# Side-chain preferences of a minibinder for a Bdellovibrio B box-type protein

A phenylalanine, set in a loop between an isoleucine and a methionine, is the most distinctive residue of the site examined here. Nearby helices contribute further nonpolar side chains and charges of both signs. The target is a B box-type domain-containing protein from Bdellovibrio, and the sequence used may represent a single domain of it.

Target sequence: MENTNCCVCQKPKANLECGICHEHVCKKCAQFVDEGTFSFYKVIPAPLDKSVFCGPCFDREIAPALEDYEQKMKKAKGISIFMKEDSKLTQMFSRKENAIEIKECDDREELVMRMAFLTVIAGFNALVDVEIKSEKVRPGGKYQYTKWSGKGIPTLVTSSRFL

Starting design, a 66-residue minibinder: SERREEIRERAEAARELLARYEEDPDYDFEEARDFLERAQGRIYFDWDNAIRALRRFADELEEELQ

Structure prediction before any mutation:
Amino acid sequence: MENTNCCVCQKPKANLECGICHEHVCKKCAQFVDEGTFSFYKVIPAPLDKSVFCGPCFDREIAPALEDYEQKMKKAKGISIFMKEDSKLTQMFSRKENAIEIKECDDREELVMRMAFLTVIAGFNALVDVEIKSEKVRPGGKYQYTKWSGKGIPTLVTSSRFL
Amino acid sequence: SERREEIRERAEAARELLARYEEDPDYDFEEARDFLERAQGRIYFDWDNAIRALRRFADELEEELQ
């Protein structure tokens, strides 16, 4: 049986595996990334879909990706979001892009933020014709909670009036 | 007129929310974001952006009354 040393501290009985280099790493030296950390990506790019890393791999690949993700989240908070029913001002905006759609979100603000993030990923600064719907769900009939869904069309707005 | 009174009431509501923020910057601004969504059909998640939007909206409404 191979009992390999931690690739960082060299102590024996390292029982975790780095998601990038596959070297053994002990619990003390390992860097952990929660499963939900990159969840706003529609498809989480490898290796960001892993949860355990050695220090060197984390510093080289994961830490920069976290910074980039945070920058995109900051951009998403600042995009212009226009609801469909109340936005006559957007009649002249382009609607040529396919709609961004998200279903079954537990929180309305998270839903809209996820749509905003995908808008930034697609290279746009605004989301128009936004529709948000809710549905009450009773699994087993005992307790209800609200599921949210939404869609909107990403577009590029250049007028400072709307930014 | 009724139109002008509605605009004045909306401007006063916006200024009231701004005054609460200026006295307590840690004040929860869920009311301001809800107000802007109803009045403009726009959604804000950033507190700084929401405050700037609210101030600009109040200014625009007050200019309309002049």

All structures and outcomes are computed, so the effect of each substitution is inferred from a model and not measured. Each candidate is made from the baseline, the best design up to that point, and compared with it. The starting design has no reliable placement on the target.

## Helix 2 of the binder

The model suggests that R33→W, in the binder's second helix, leaves affinity for the target lower than before. Neither the arginine nor the tryptophan version settles into a dependable pose, so contacts cannot explain the difference. The starting design remains the baseline.

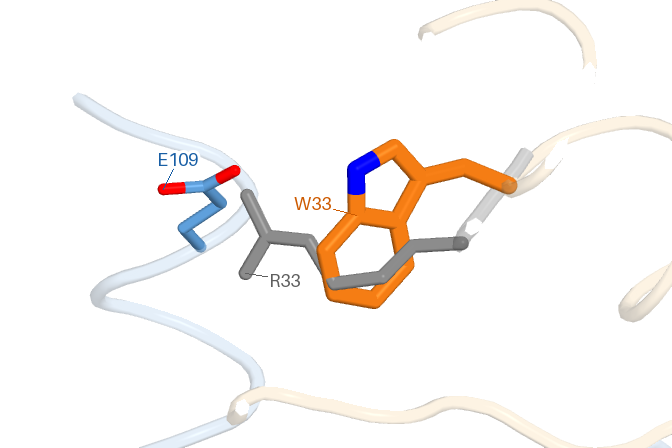
R33→W near target E109, with the old side chain in gray, the new one in orange and target residues in blue. In every panel, a dashed line is a polar contact in that particular model; some don't hold up in repeat predictions, and the text doesn't count them.

If R33→K were made instead, binding would probably be improved. The binder now takes up a defined position, with K33 just reaching target E109. Lysine keeps the positive charge on a slimmer, more flexible side chain, which may fit beside this glutamate more easily than arginine or tryptophan, although so light a contact is only a partial explanation. K33 is carried forward.

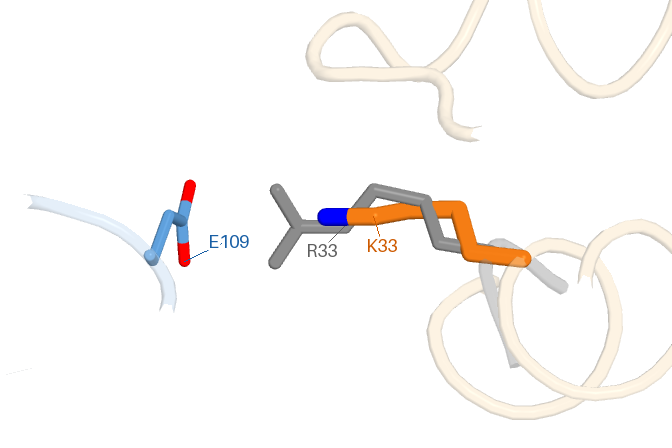
R33→K beside target E109.

Under the Q40→E variant, interaction with the target is predicted to be essentially unaffected. Binder Q40, further along helix 2, grazes target D86 and L89, while the glutamate grazes only D86. An added negative charge near an aspartate might be costly, but the contact appears too marginal to matter. The baseline keeps Q40.

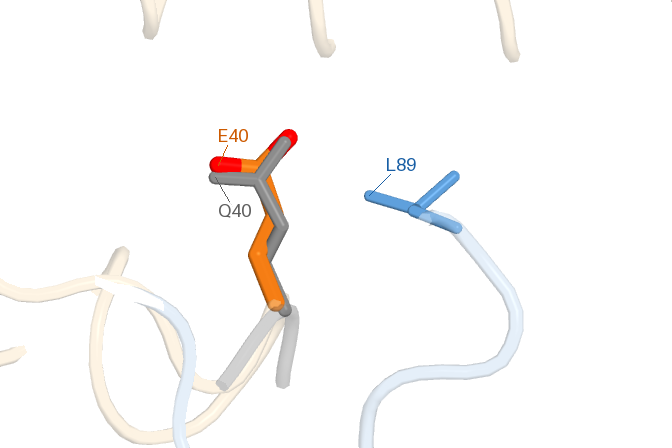
Q40→E with target L89.

## The binder loop and its flanking helices

The next candidate combines R42→Q, R56→Y and E60→K, and the predicted result is a large impairment. In the baseline, binder R42, in the loop after helix 2, lies against target F82 and hydrogen bonds to S80 and the backbone of F162. In helix 3 of the binder, R56 brushes target R161 and E60 makes no consistent contact. The candidate has no reliable pose, and the loss cannot be assigned to any one substitution. All three are discarded.

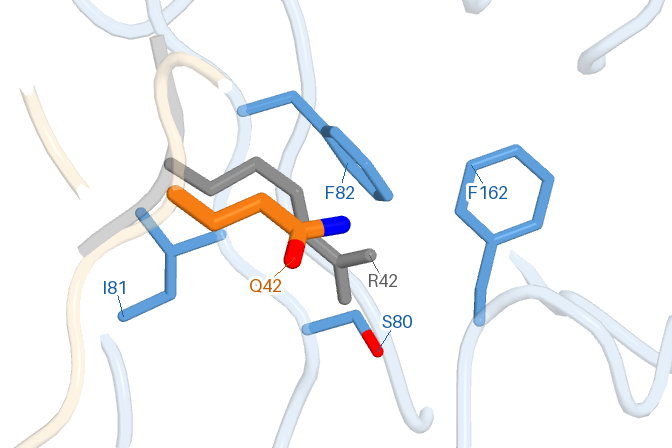
R42→Q with target S80, I81, F82 and F162.

The computed binding verdict for E37→D is much worsened. Binder E37, in helix 2, forms a salt bridge with target R108, whereas with D37 the model cannot place the binder with confidence. Aspartate keeps the charge but is one methylene shorter and less favorable in a helix. The salt bridge therefore seems to depend on reach and backbone geometry as well as charge, and E37 stays.

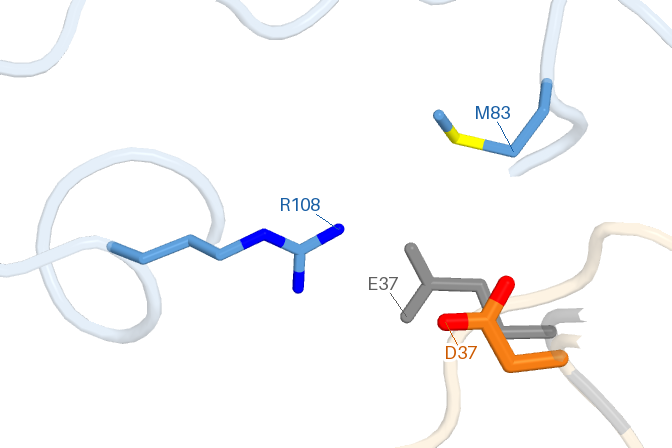
E37→D with target M83 and R108.

Once I43→R is made, the binder is expected to grip the target far more loosely than the baseline does. Binder I43, in the loop, nestles against target I81, M83 and V112, and its backbone hydrogen bonds to that of I81. With arginine, no dependable pose remains. A long, charged side chain is probably a poor match for this nonpolar patch, and displacing it could also disturb the backbone pairing. I43 is retained.

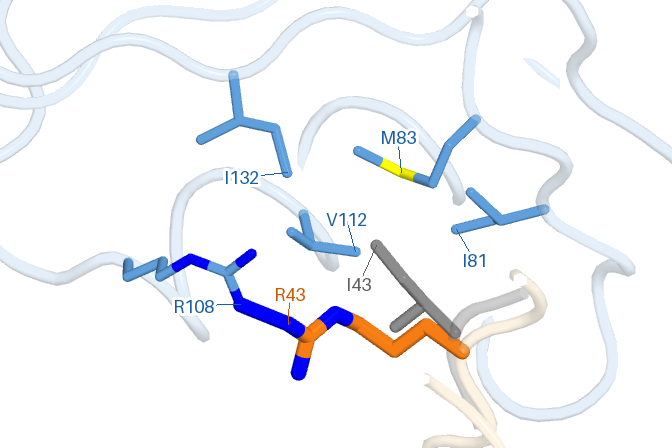
I43→R among target I81, M83, R108, V112 and I132.

The model suggests that G41→V leaves affinity far lower than before. The backbone of binder G41, also in the loop, hydrogen bonds to the backbone of target M83 and to D86. The valine variant cannot be positioned reliably. Glycine permits close approach and backbone angles that a β-branched residue resists, and either property could be needed here. The baseline keeps G41.

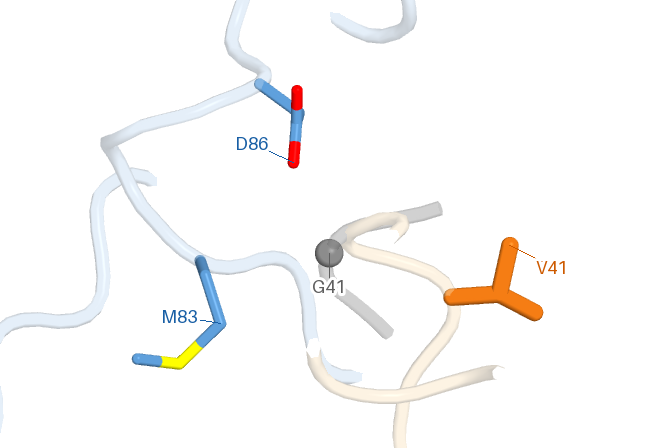
G41→V, laid onto the earlier design's pose, with target M83 and D86.

If R38→E were made, binding would probably be compromised. Binder R38, in helix 2, has only a glancing contact with target D86, yet the glutamate variant lacks a well-defined pose. Reversing the charge may turn a weak attraction to D86 into repulsion, or upset charge pairing within the binder's own helix. The substitution is dropped.

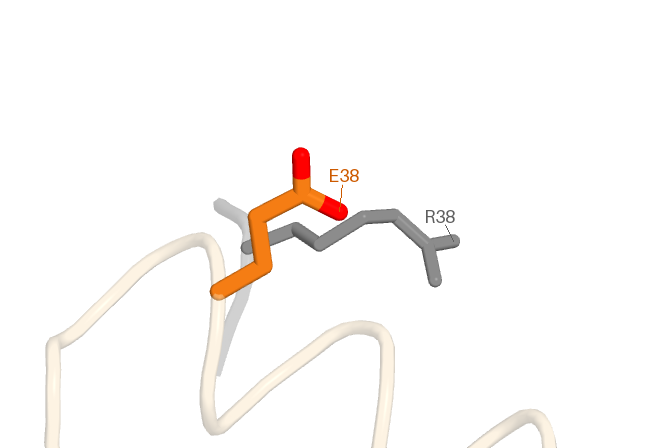
R38→E laid onto the earlier design's pose, with no target residue close enough to be drawn.

## Positions 44 to 47 and the binder's outer surface

Under the Y44→F variant, interaction with the target is predicted to be strongly favored. Neither tyrosine nor phenylalanine at this binder loop position touches the target consistently, and elsewhere binder R42 loses its hydrogen bond to the backbone of target F162. The contacts thus do not account for the gain. Removing the hydroxyl may let the ring sit better within the binder and steady the loop, but this is conjecture. F44 joins K33 in the baseline.

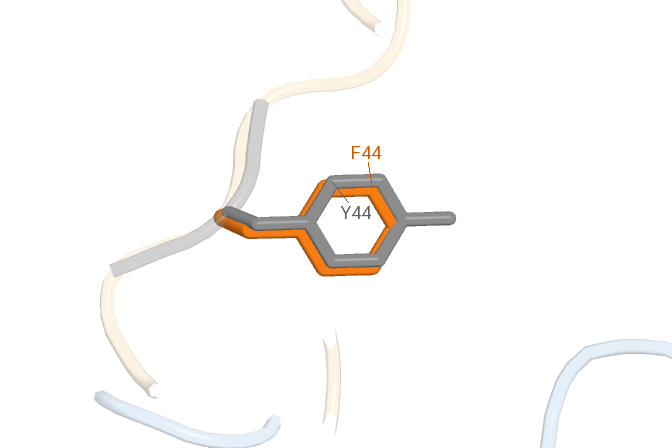
Y44→F, with no target residue close enough to be drawn.

For D46→N, the prediction is a probable wash. Aspartate and asparagine at this binder loop position both make only light contact with target K77. Neutralizing the acid has no evident cost, which suggests that its attraction to the lysine contributes little. The baseline is unchanged.

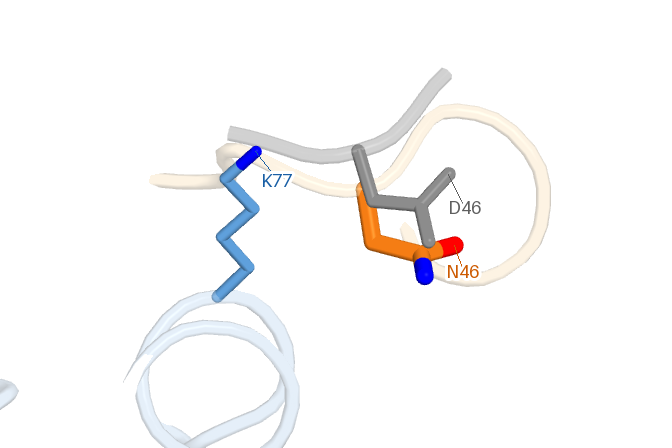
D46→N beside target K77.

The modelled verdict for F45→H is worsened binding. Binder F45, in the loop, rests against target K77, I81, E109, V112 and M113. Histidine keeps K77, V112 and M113 but gives up I81 and E109. The smaller, more polar ring probably covers less of a surface formed by hydrophobic residues and the aliphatic stems of charged ones. F45 stays.

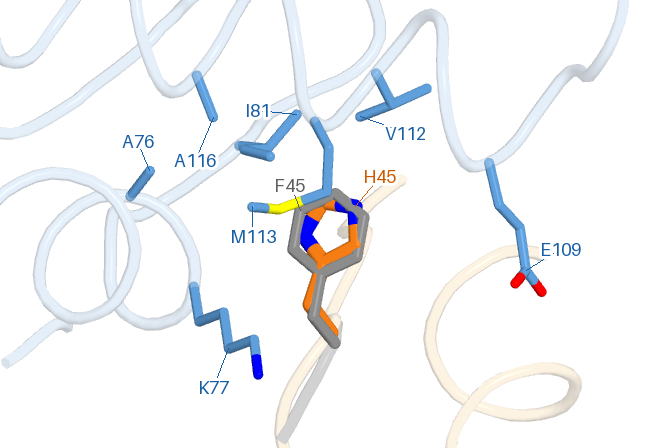
F45→H with target K77, I81, E109, V112 and M113.

Once E12→R, D46→N and W47→R are made together, the binder is expected to grip the target more tightly than the baseline does. Binder positions 12, in helix 1, and 47, in helix 3, have no persistent target contact before or after, and position 46 still only skims target K77. The new contact elsewhere brings binder E30 near the like-charged target E109, which would not be expected to help.

The contacts leave this gain unexplained. Since D46→N alone makes little difference, the benefit presumably involves one or both arginines or the combination, but no variant separates them. All three substitutions are carried forward.

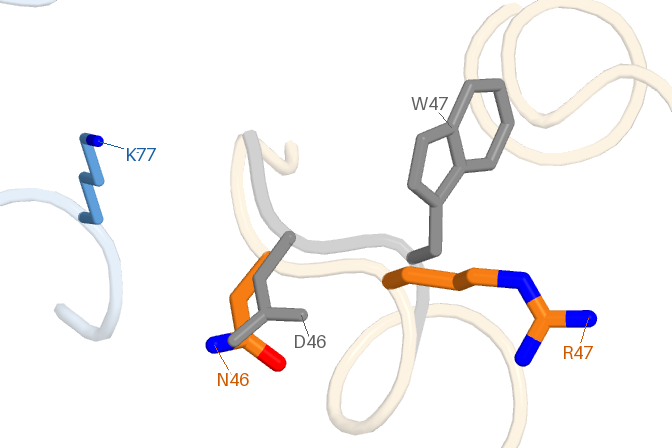
D46→N and W47→R with target K77.

## Position 42 and helices 1 to 3

The model suggests that R42→W leaves affinity far lower than before. In the current baseline, binder R42 lies against target F82 and L89. Tryptophan keeps F82 and reaches F162 but loses L89, so an aromatic ring is not enough to suit these aromatic neighbors. Arginine offers a long, flexible stem and a flat cationic end that can interact with a phenyl ring, a combination the rigid, neutral indole lacks. R42 is kept.

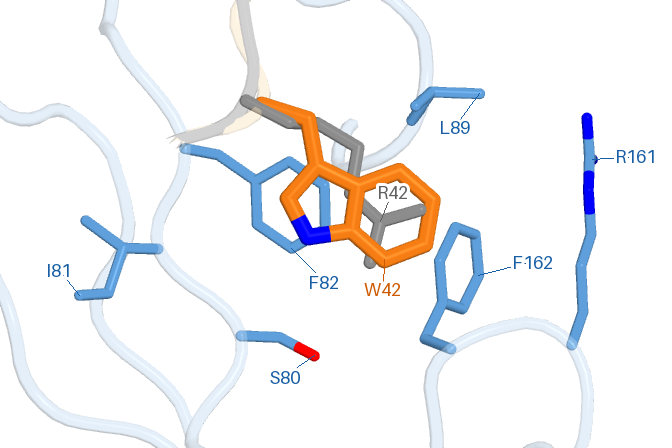
R42→W with target F82, L89, R161 and F162.

If E5→R were made, binding would probably be untouched. This position in binder helix 1 has no lasting contact with the target in either form. The result suggests that adding positive charge to the binder is not beneficial in itself. The baseline retains E5.

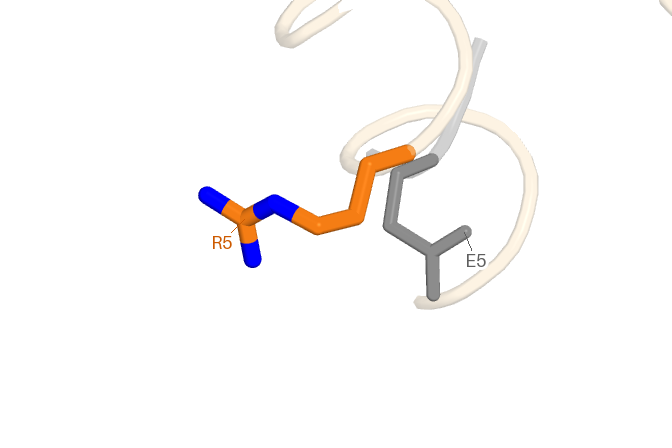
E5→R, with no target residue close enough to be drawn.

Under the R42→Q variant, now tested alone, interaction with the target is predicted to be disfavored. Glutamine stays against target F82 but no longer meets L89. Binder helix 3 is affected too: R52 loses its hydrogen bond to the backbone of target L163, and R56 loses its bond to the backbone of S160. Glutamine and tryptophan both give up the positive charge and the L89 contact, so arginine's charge and reach plausibly help seat the binder. R42 again stays.

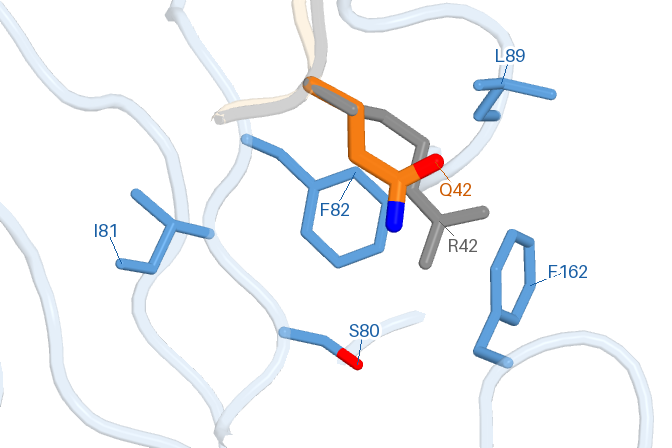
R42→Q with target S80, I81, F82, L89 and F162.

For Y27→R, F29→M and R56→F together, the prediction is little or no change. Binder positions 27, in a loop, and 29, in helix 2, make no regular contact with the target before or after. Binder R56 lies along target R161 and hydrogen bonds to the backbones of S160 and R161, whereas phenylalanine merely brushes R161. Those hydrogen bonds may be dispensable, or the other substitutions may offset their loss. None of the three is adopted.

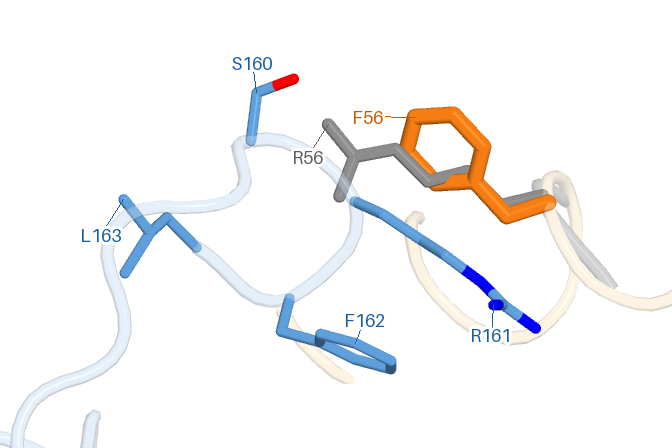
R56→F with target S160, R161, F162 and L163.

## The assembled interface

The best design carries E12→R, R33→K, Y44→F, D46→N and W47→R. It is predicted to bind far better than the starting design, and its interface is modelled with confidence.

Final sequence: SERREEIRERARAARELLARYEEDPDYDFEEAKDFLERAQGRIFFNRDNAIRALRRFADELEEELQ

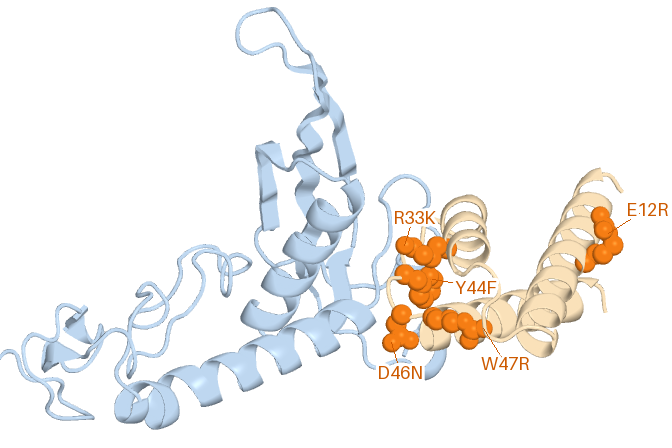
The final complex, with the target in pale blue, the binder in pale orange and the side chains that differ from the start as orange spheres.

The predictions favor a binder whose loop pairs backbone to backbone with the target, through binder G41 with target M83 and binder I43 with target I81. Within that loop, they favor glycine at 41, arginine at 42 against target F82 and L89, a branched hydrophobic residue at 43 against I81, M83 and V112, and a nonpolar aromatic ring at 45 over I81, V112 and M113. Phenylalanine is preferred to tyrosine at 44, apparently for an indirect reason.

Around this core, the favored design makes salt bridges from binder K33 to target E109 and from binder E37 to target R108. In binder helix 3, E60 pairs with target R161, and R52 and R56 hydrogen bond to backbone near the target's C-terminus, although the individual value of these contacts is not established. R12, N46 and R47 are supported only as a group.

The predictions argue against tryptophan at binder position 33, a shorter acid at 37, charge reversal at 38, a bulky branched side chain at 41, tryptophan or glutamine at 42, and charged or polar replacements for the hydrophobic side chains at 43 and 45.